# Swapping side chains on a minibinder for a DUF3800 protein

The target is a bacterial DUF3800 domain-containing protein.

Target sequence: MGIVMFVDETTSGSRSDGWGLEIAEERLAVGELIRRRVFQEVAEYNARTPAVFQGLVQPEDTERVLNGYALRTPRRIDPETQTELALKAFAGNGFLVLVGDRQVTELDEEIDLVLGTEVTFLKLVPLVGG

Starting binder sequence: SREESMKKVYEVLDRMYNQLLKMGYDEDIVAEAIEEAEKYIIEKLRSGERSSFTTKEVIFIIYFFLRLLNR

This is the structural model for those sequences.
């Protein structure tokens, strides 16, 4: 059992401080890792339903804002629906996943989860004006 | 080793070419960005200024040229 560190980063150079998720498995498929992350962030959001969802991908019926996705109407987010959106985004390169220095590209690709493993979710900043 | 560093760089370049096309970027711009990134990286490795590049560094260099060329 160990803590996997999730770090969010953009190609503009911004990088989060990171946060940890406890995962019992020593190996896990990328798709399941994404699911676990999304379930955690949805659970944290649903506990208090703040105005802004700070998660991996944009939920339905939200507006992108500086630090996340603003919900027009307070509501619970469905973690299964949100996971489907995240997996689709991964398949379409909406974000890239790096484990250490290795990019993982397939949902069924397995990752060795050693203590302190850092997983980077890298978003390519859209090219405005191009 | 240098050979291993070069192999990694080419693998990342090839992967990013395909991924950027899937995202809908213009093929001519992507091809030129990849070519410019390759030239930059190879020169740094050949000169000895750098002994290696991380996967993230290669991606950032590609994106730098992609932004420059897409202006």
């Amino acid at each position: 059992m160990g803590i996997v560190m999730f770090v969010d980063e953009t190609t503009s150079g911004s990088r989060s401080d990171g946060w940890g998720l406890e995962i019992a498995e020593e190996r896990l498929a990328v798709g399941e890792l994404i699911r676990r992350r999304v379930f955690q962030e949805v659970a944290e959001y649903n506990a208090r339903t703040p105005a802004v969802f700070q998660g991996l991908v944009q939920p339905e019926d939200t507006e992108r804002v500086l630090n996340g996705y603003a919900l027009r109407t307070p509501r619970r987010i469905d973690p299964e629906t949100q996971t489907e959106l995240a997996l689709k985004a991964f398949a379409g390169n909406g974000f890239l996943v790096l484990v250490g220095d290795r990019q993982v590209t397939e949902l069924d690709e397995e990752i060795d989860l050693v203590l302190g493993t850092e997983v980077t979710f890298l978003k390519l900043v859209p090219l405005v004006g191009g | 080793s240098r050979e291993e560093s070069m192999k990694k760089v080419y693998e990342v370049l090839d992967r990013m070419y395909n991924q950027l096309l899937k995202m809908g970027y213009d093929e001519d711009i992507v091809a030129e960005a990849i070519e410019e990134a390759e030239k930059y990286i190879i020169e740094k490795l050949r000169s000895g200024e750098r002994s290696s590049f991380t996967t993230k560094e290669v991606i950032f260099i590609i994106y730098f040229f992609l932004r420059l060329l897409n202006r």

Every structure and every change in binding described here is a computed prediction, not a laboratory measurement.

## 1. R15T

The binder's R15, in helix 1, only grazes the target's Q103 and T105. What does R15T do?

The swap is computed to be favorable, and this design becomes the incumbent, the one to beat. Threonine grazes the same residues, so the contacts do not explain the gain.

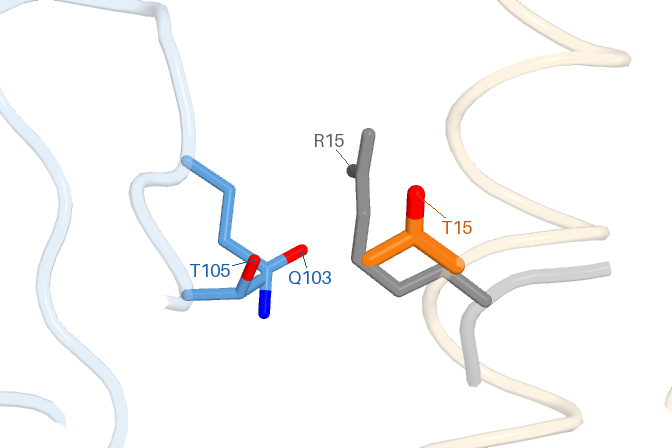
R15T beside target Q103 and T105, with the old side chain gray, the new one orange and target residues blue. Dashes in these pictures mark polar contacts in a single prediction; the discussion ignores those that don't recur across predictions.

## 2. Q19T/K22S

In helix 1, the binder's Q19 hydrogen-bonds to target N93 and Q103, while its K22 just reaches N93. How does Q19T/K22S fare?

The predicted effect is negative, and the incumbent stays. S22 gains a hydrogen bond to target N93, but T19 merely rests against that residue. Losing glutamine's hydrogen bonds is a plausible cost, though the swaps cannot be judged separately.

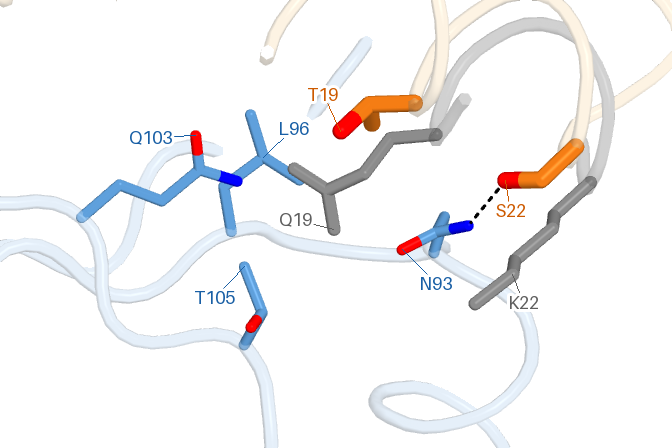
Q19T/K22S with target N93, L96, Q103 and T105.

## 3. F64N/R71Q

Neither F64 in helix 3 nor R71 at the binder's tip makes lasting contact with the target. What comes of F64N/R71Q?

The modelled interface improves, and both swaps are kept. The new residues also stay clear of the target, leaving no contact to account for the result.

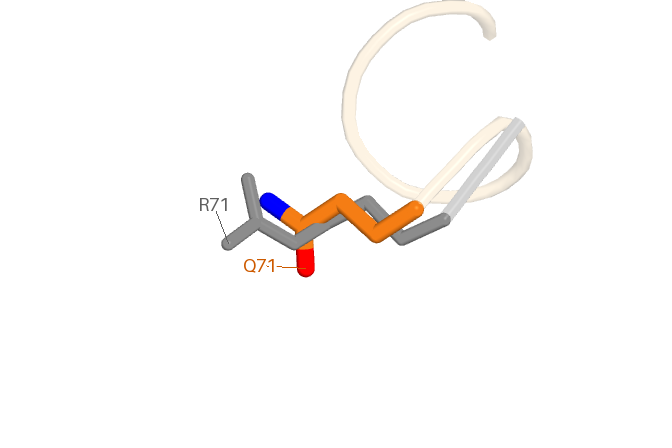
R71Q, with no target residue close enough to draw.

## 4. L66Y

The binder's L66, in helix 3, lies against target L127. What if L66Y puts an aromatic ring there?

This swap is expected to hurt, so leucine remains. Tyrosine still meets L127, but the binder's N70 loses its packing there, as does its Q19 against target N93. The bulkier ring may shift how the binder sits.

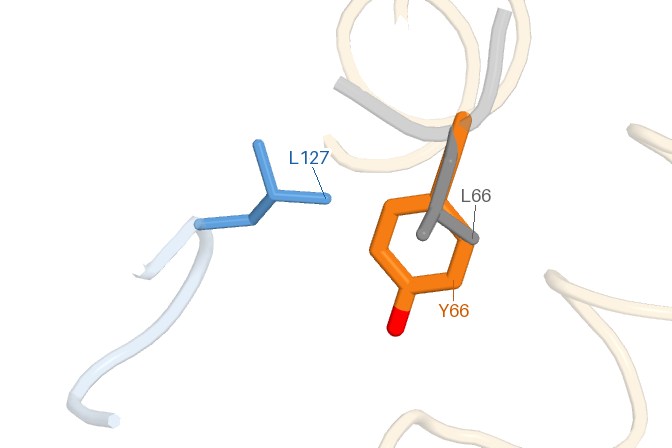
L66Y beside target L127.

## 5. K56I

The binder's K56, in helix 3, forms a salt bridge with target E9 but also lies near the positive target R15. What happens when K56I removes its charge?

The swap is predicted to destabilize the complex and is dropped. I56 settles against target L122, and the binder's T55 and F60 pick up target L98 and T10, respectively. The salt bridge seems to be worth more than the added packing and the relief from repulsion.

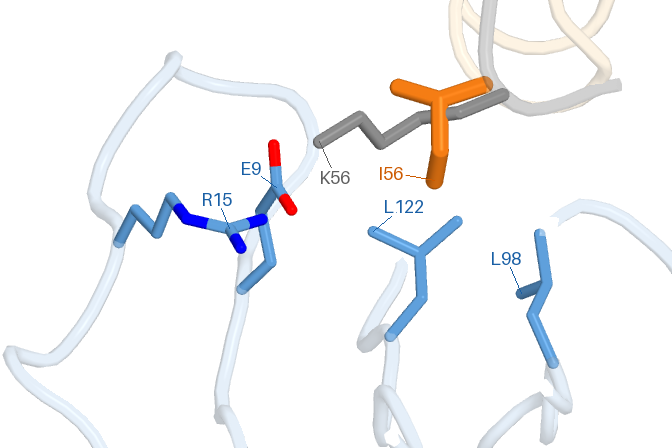
K56I with target E9, R15, L98 and L122.

## 6. L68E

The binder's L68, in helix 3, has no persistent partner on the target. Does L68E make a difference?

The predicted effect is positive, and E68 joins the incumbent. It has no partner either, though the binder's I59 now touches target L96. Any benefit is probably indirect, perhaps a small adjustment of the helix.

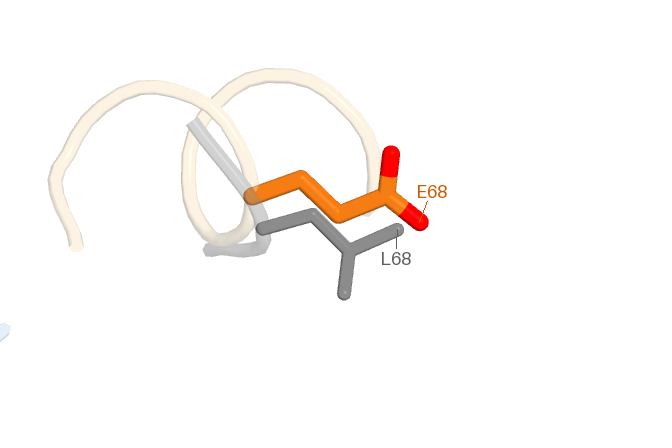
L68E, with no target residue within drawing range.

## 7. T55R

In helix 3, the binder's T55 nestles against target D101, with hydrogen bonds involving both backbone and side chain. Where does T55R lead?

It is computed to be strongly unfavorable, and threonine stays. The binder can no longer be placed reliably, so new contacts cannot be read. Although arginine might seem a natural partner for aspartate, this site probably needs threonine's compact hydrogen-bonding geometry.

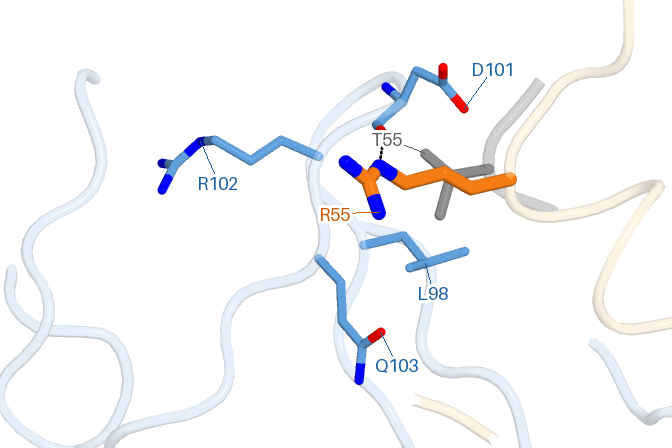
T55R with target L98, D101, R102 and Q103.

## 8. Y25F

The binder's Y25, in the loop after helix 1, leans on target L127. What is the effect of removing its hydroxyl with Y25F?

The modelled interface deteriorates, and the incumbent stands. Phenylalanine leans on L127 too. The hydroxyl appears to matter, but this comparison of contacts does not show why.

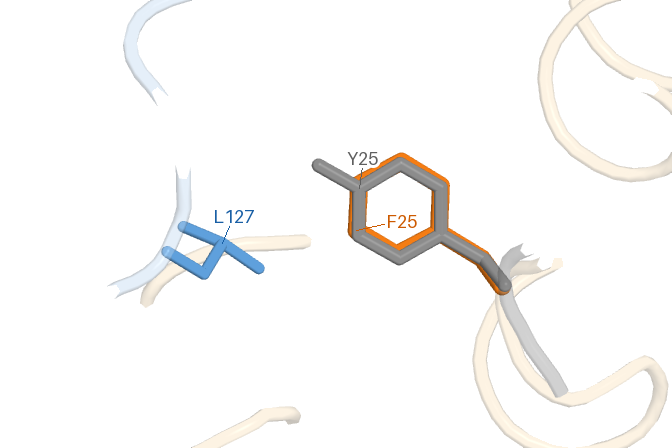
Y25F beside target L127.

## 9. Y63R

From helix 3, the binder's Y63 contacts target T11, L124, V125 and L127, and hydrogen-bonds to the V125 backbone. How does Y63R compare?

It is expected to hurt badly and is discarded. Arginine hydrogen-bonds to target T11 and still touches L127, but loses L124 and V125. Elsewhere, binder K56 gains target L98 and binder I59 loses target L96. A flexible, charged chain is probably a poor substitute for a broad ring against this largely hydrophobic loop.

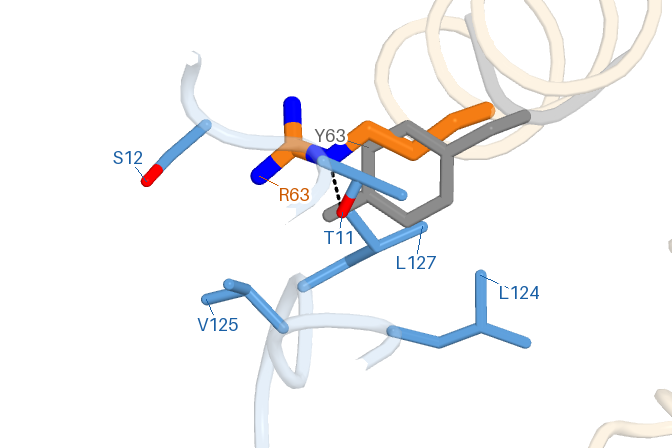
Y63R with target T11, S12, L124, V125 and L127.

## 10. N18R/I42L

The binder's N18 in helix 1 and I42 in helix 2 both lack regular contact with the target. What follows from N18R/I42L?

The pair is predicted to stabilize the complex and is carried forward. Neither new residue engages the target, but binder K22 gains a hydrogen bond to the backbone of target A91, while binder M16 eases off target L96. Helix 1 may have settled differently, though neither swap can be credited alone.

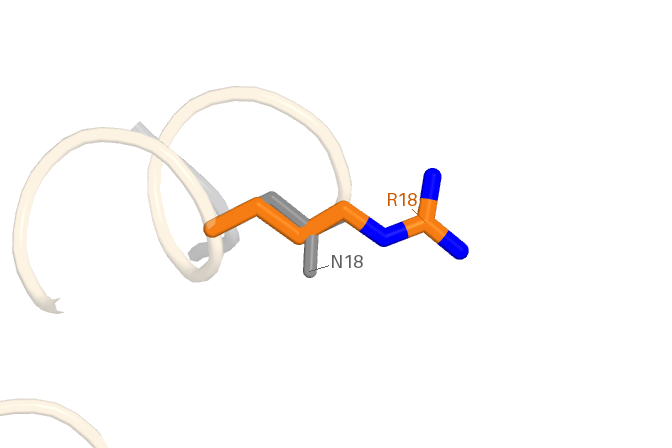
N18R, with no target residue near enough to show.

## 11. M23H

The binder's M23, in helix 1, rests on target N93 and L124. What does M23H bring?

The modelled interface deteriorates sharply, so methionine is retained. Histidine keeps N93 and hydrogen-bonds to its backbone, but gives up L124. Binder M16 regains target L96, while the bonds from binder Q19 and K22 to target Q103 and A91 disappear. Methionine's flexible, nonpolar reach likely suits this spot better than a polar ring.

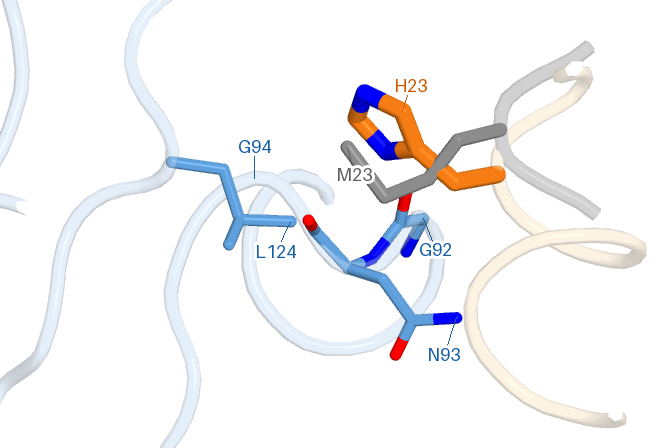
M23H with target G92, N93, G94 and L124.

## 12. K39D/F60I

The binder's K39, in helix 2, makes no sustained target contact, whereas its F60, in helix 3, presses on target T11 and L122. How does K39D/F60I turn out?

The predicted effect is negative, and neither swap is kept. D39 remains out of contact, and I60 only brushes target T11, although binder M16 and K56 pick up target L96 and L98. The lost ring is the likelier cause, but this trial alone cannot establish that.

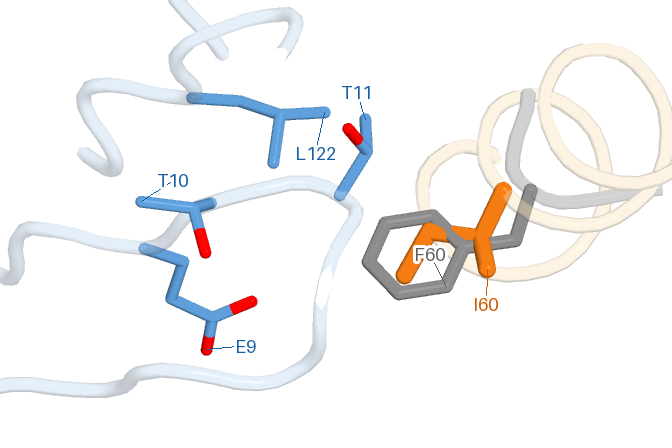
F60I with target E9, T10, T11 and L122.

## 13. T15V/L66H

The binder's T15 skims target Q103 and T105, and its L66 sits against target L127. What about T15V/L66H?

The pair is computed to be highly unfavorable, leaving the incumbent unchanged. Both positions keep their partners, but binder Q19 loses its backbone hydrogen bond to target N93. As with tyrosine, a ring with polar character may fit position 66 poorly, though valine could share the blame.

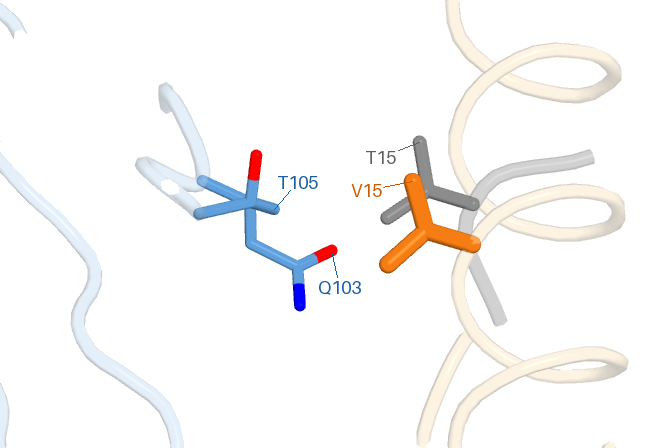
T15V beside target Q103 and T105.

## 14. M16N

In the incumbent, M16 of helix 1 makes only glancing contact with target L96 and L124. How much does M16N matter?

It is predicted to destabilize the complex greatly and is rejected. N16 hydrogen-bonds to target Q103, while binder Q19 loses its own bond to that residue. Binder Y63 also loses its packing and hydrogen bond with target V125. Methionine may be a nonpolar filler that holds its neighbors in place, whereas asparagine may compete with Q19.

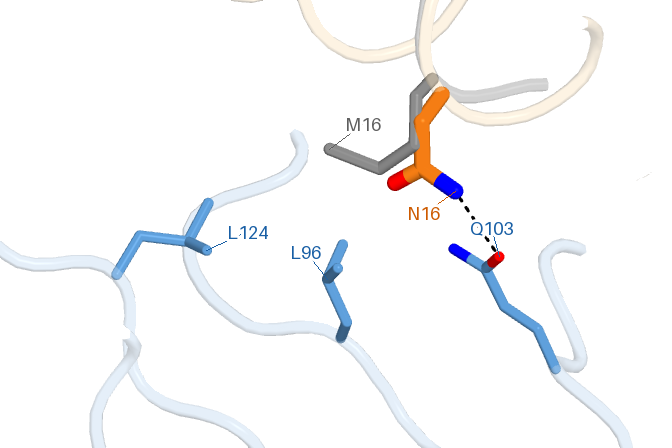
M16N with target L96, Q103 and L124.

## 15. F60I

The binder's F60 still lies against target T11 and L122. What does F60I do by itself?

The predicted effect is strongly negative, and phenylalanine stays. Isoleucine again loses L122 and scarcely reaches T11, while binder M16 regains target L96. The smaller, branched side chain probably cannot span the surface that the ring covers. The milder result in trial 12 suggests that K39D offset some of the cost.

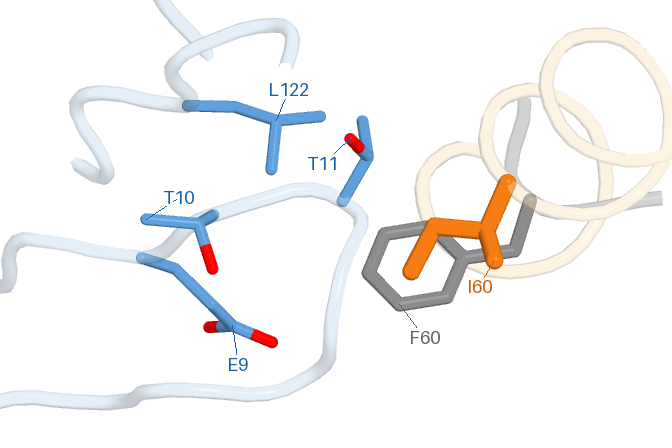
F60I alone, with target E9, T10, T11 and L122.

## 16. T15S/Y63M

The binder's T15 lightly touches target Q103 and T105, and its Y63 spans target T11, L124, V125 and L127. What results from T15S/Y63M?

The pair is expected to hurt a great deal and is set aside. S15 grazes only Q103. M63 keeps target T11 and L124 but loses L127 and V125, including the backbone hydrogen bond, and binder Q19 stops hydrogen-bonding to target N93. Together with Y63R, this points to the missing tyrosine, although T15S may contribute.

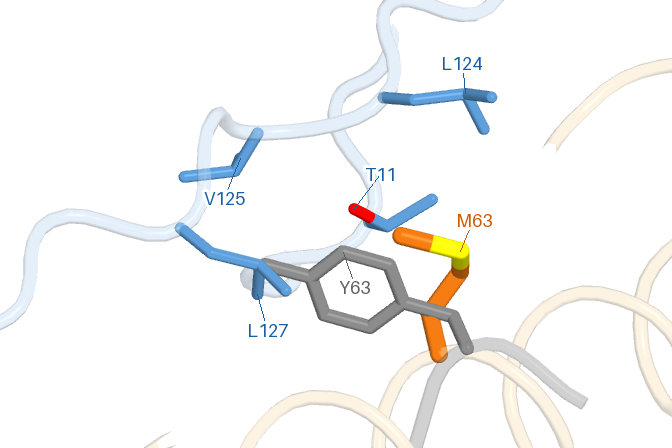
Y63M with target T11, L124, V125 and L127.

## What does this target want from a binder?

The best design is the incumbent from trial 10, carrying R15T/N18R/I42L/F64N/L68E/R71Q. It is computed to be far more favorable than the start, and its interface is predicted with confidence.

Final binder sequence: SREESMKKVYEVLDTMYRQLLKMGYDEDIVAEAIEEAEKYILEKLRSGERSSFTTKEVIFIIYNFLRELNQ

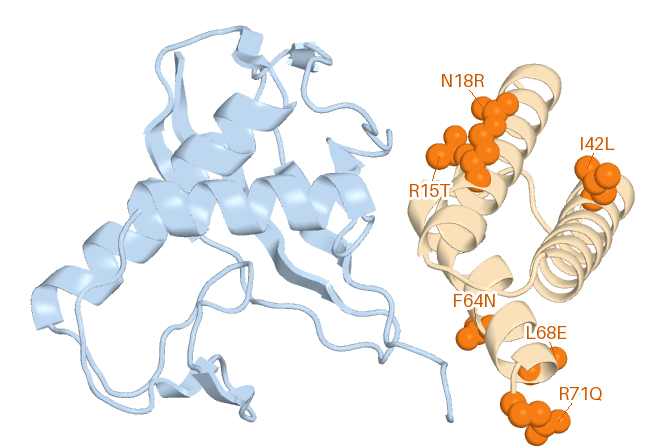
The final complex, with the target pale blue, the binder pale orange and side chains that differ from the start as orange spheres.

On binder helix 3, the predictions favor a compact threonine at 55 to hydrogen-bond with target D101, and lysine at 56 to pair with target E9. They favor phenylalanine at 60 over target T11 and L122, tyrosine at 63 to cover the target's L124 to L127 loop and bond to its backbone, and leucine at 66 against target L127.

On helix 1, they favor methionines at 16 and 23 and, less certainly, glutamine at 19 to link target N93 and Q103. Tyrosine is preferred at binder position 25, and in the final model it hydrogen-bonds to the backbone of target L127, a possible role for its hydroxyl. The binder's K8, I59 and R67 also meet target D101, L122 and L127, respectively, but no trial tests them.

The predictions argue against replacing the contacting aromatic rings, putting polar groups at the nonpolar positions, or trading an established contact for a new hydrogen bond. Every retained swap lies at a position with little or no target contact, so they favor preserving this binding face and varying the residues around it.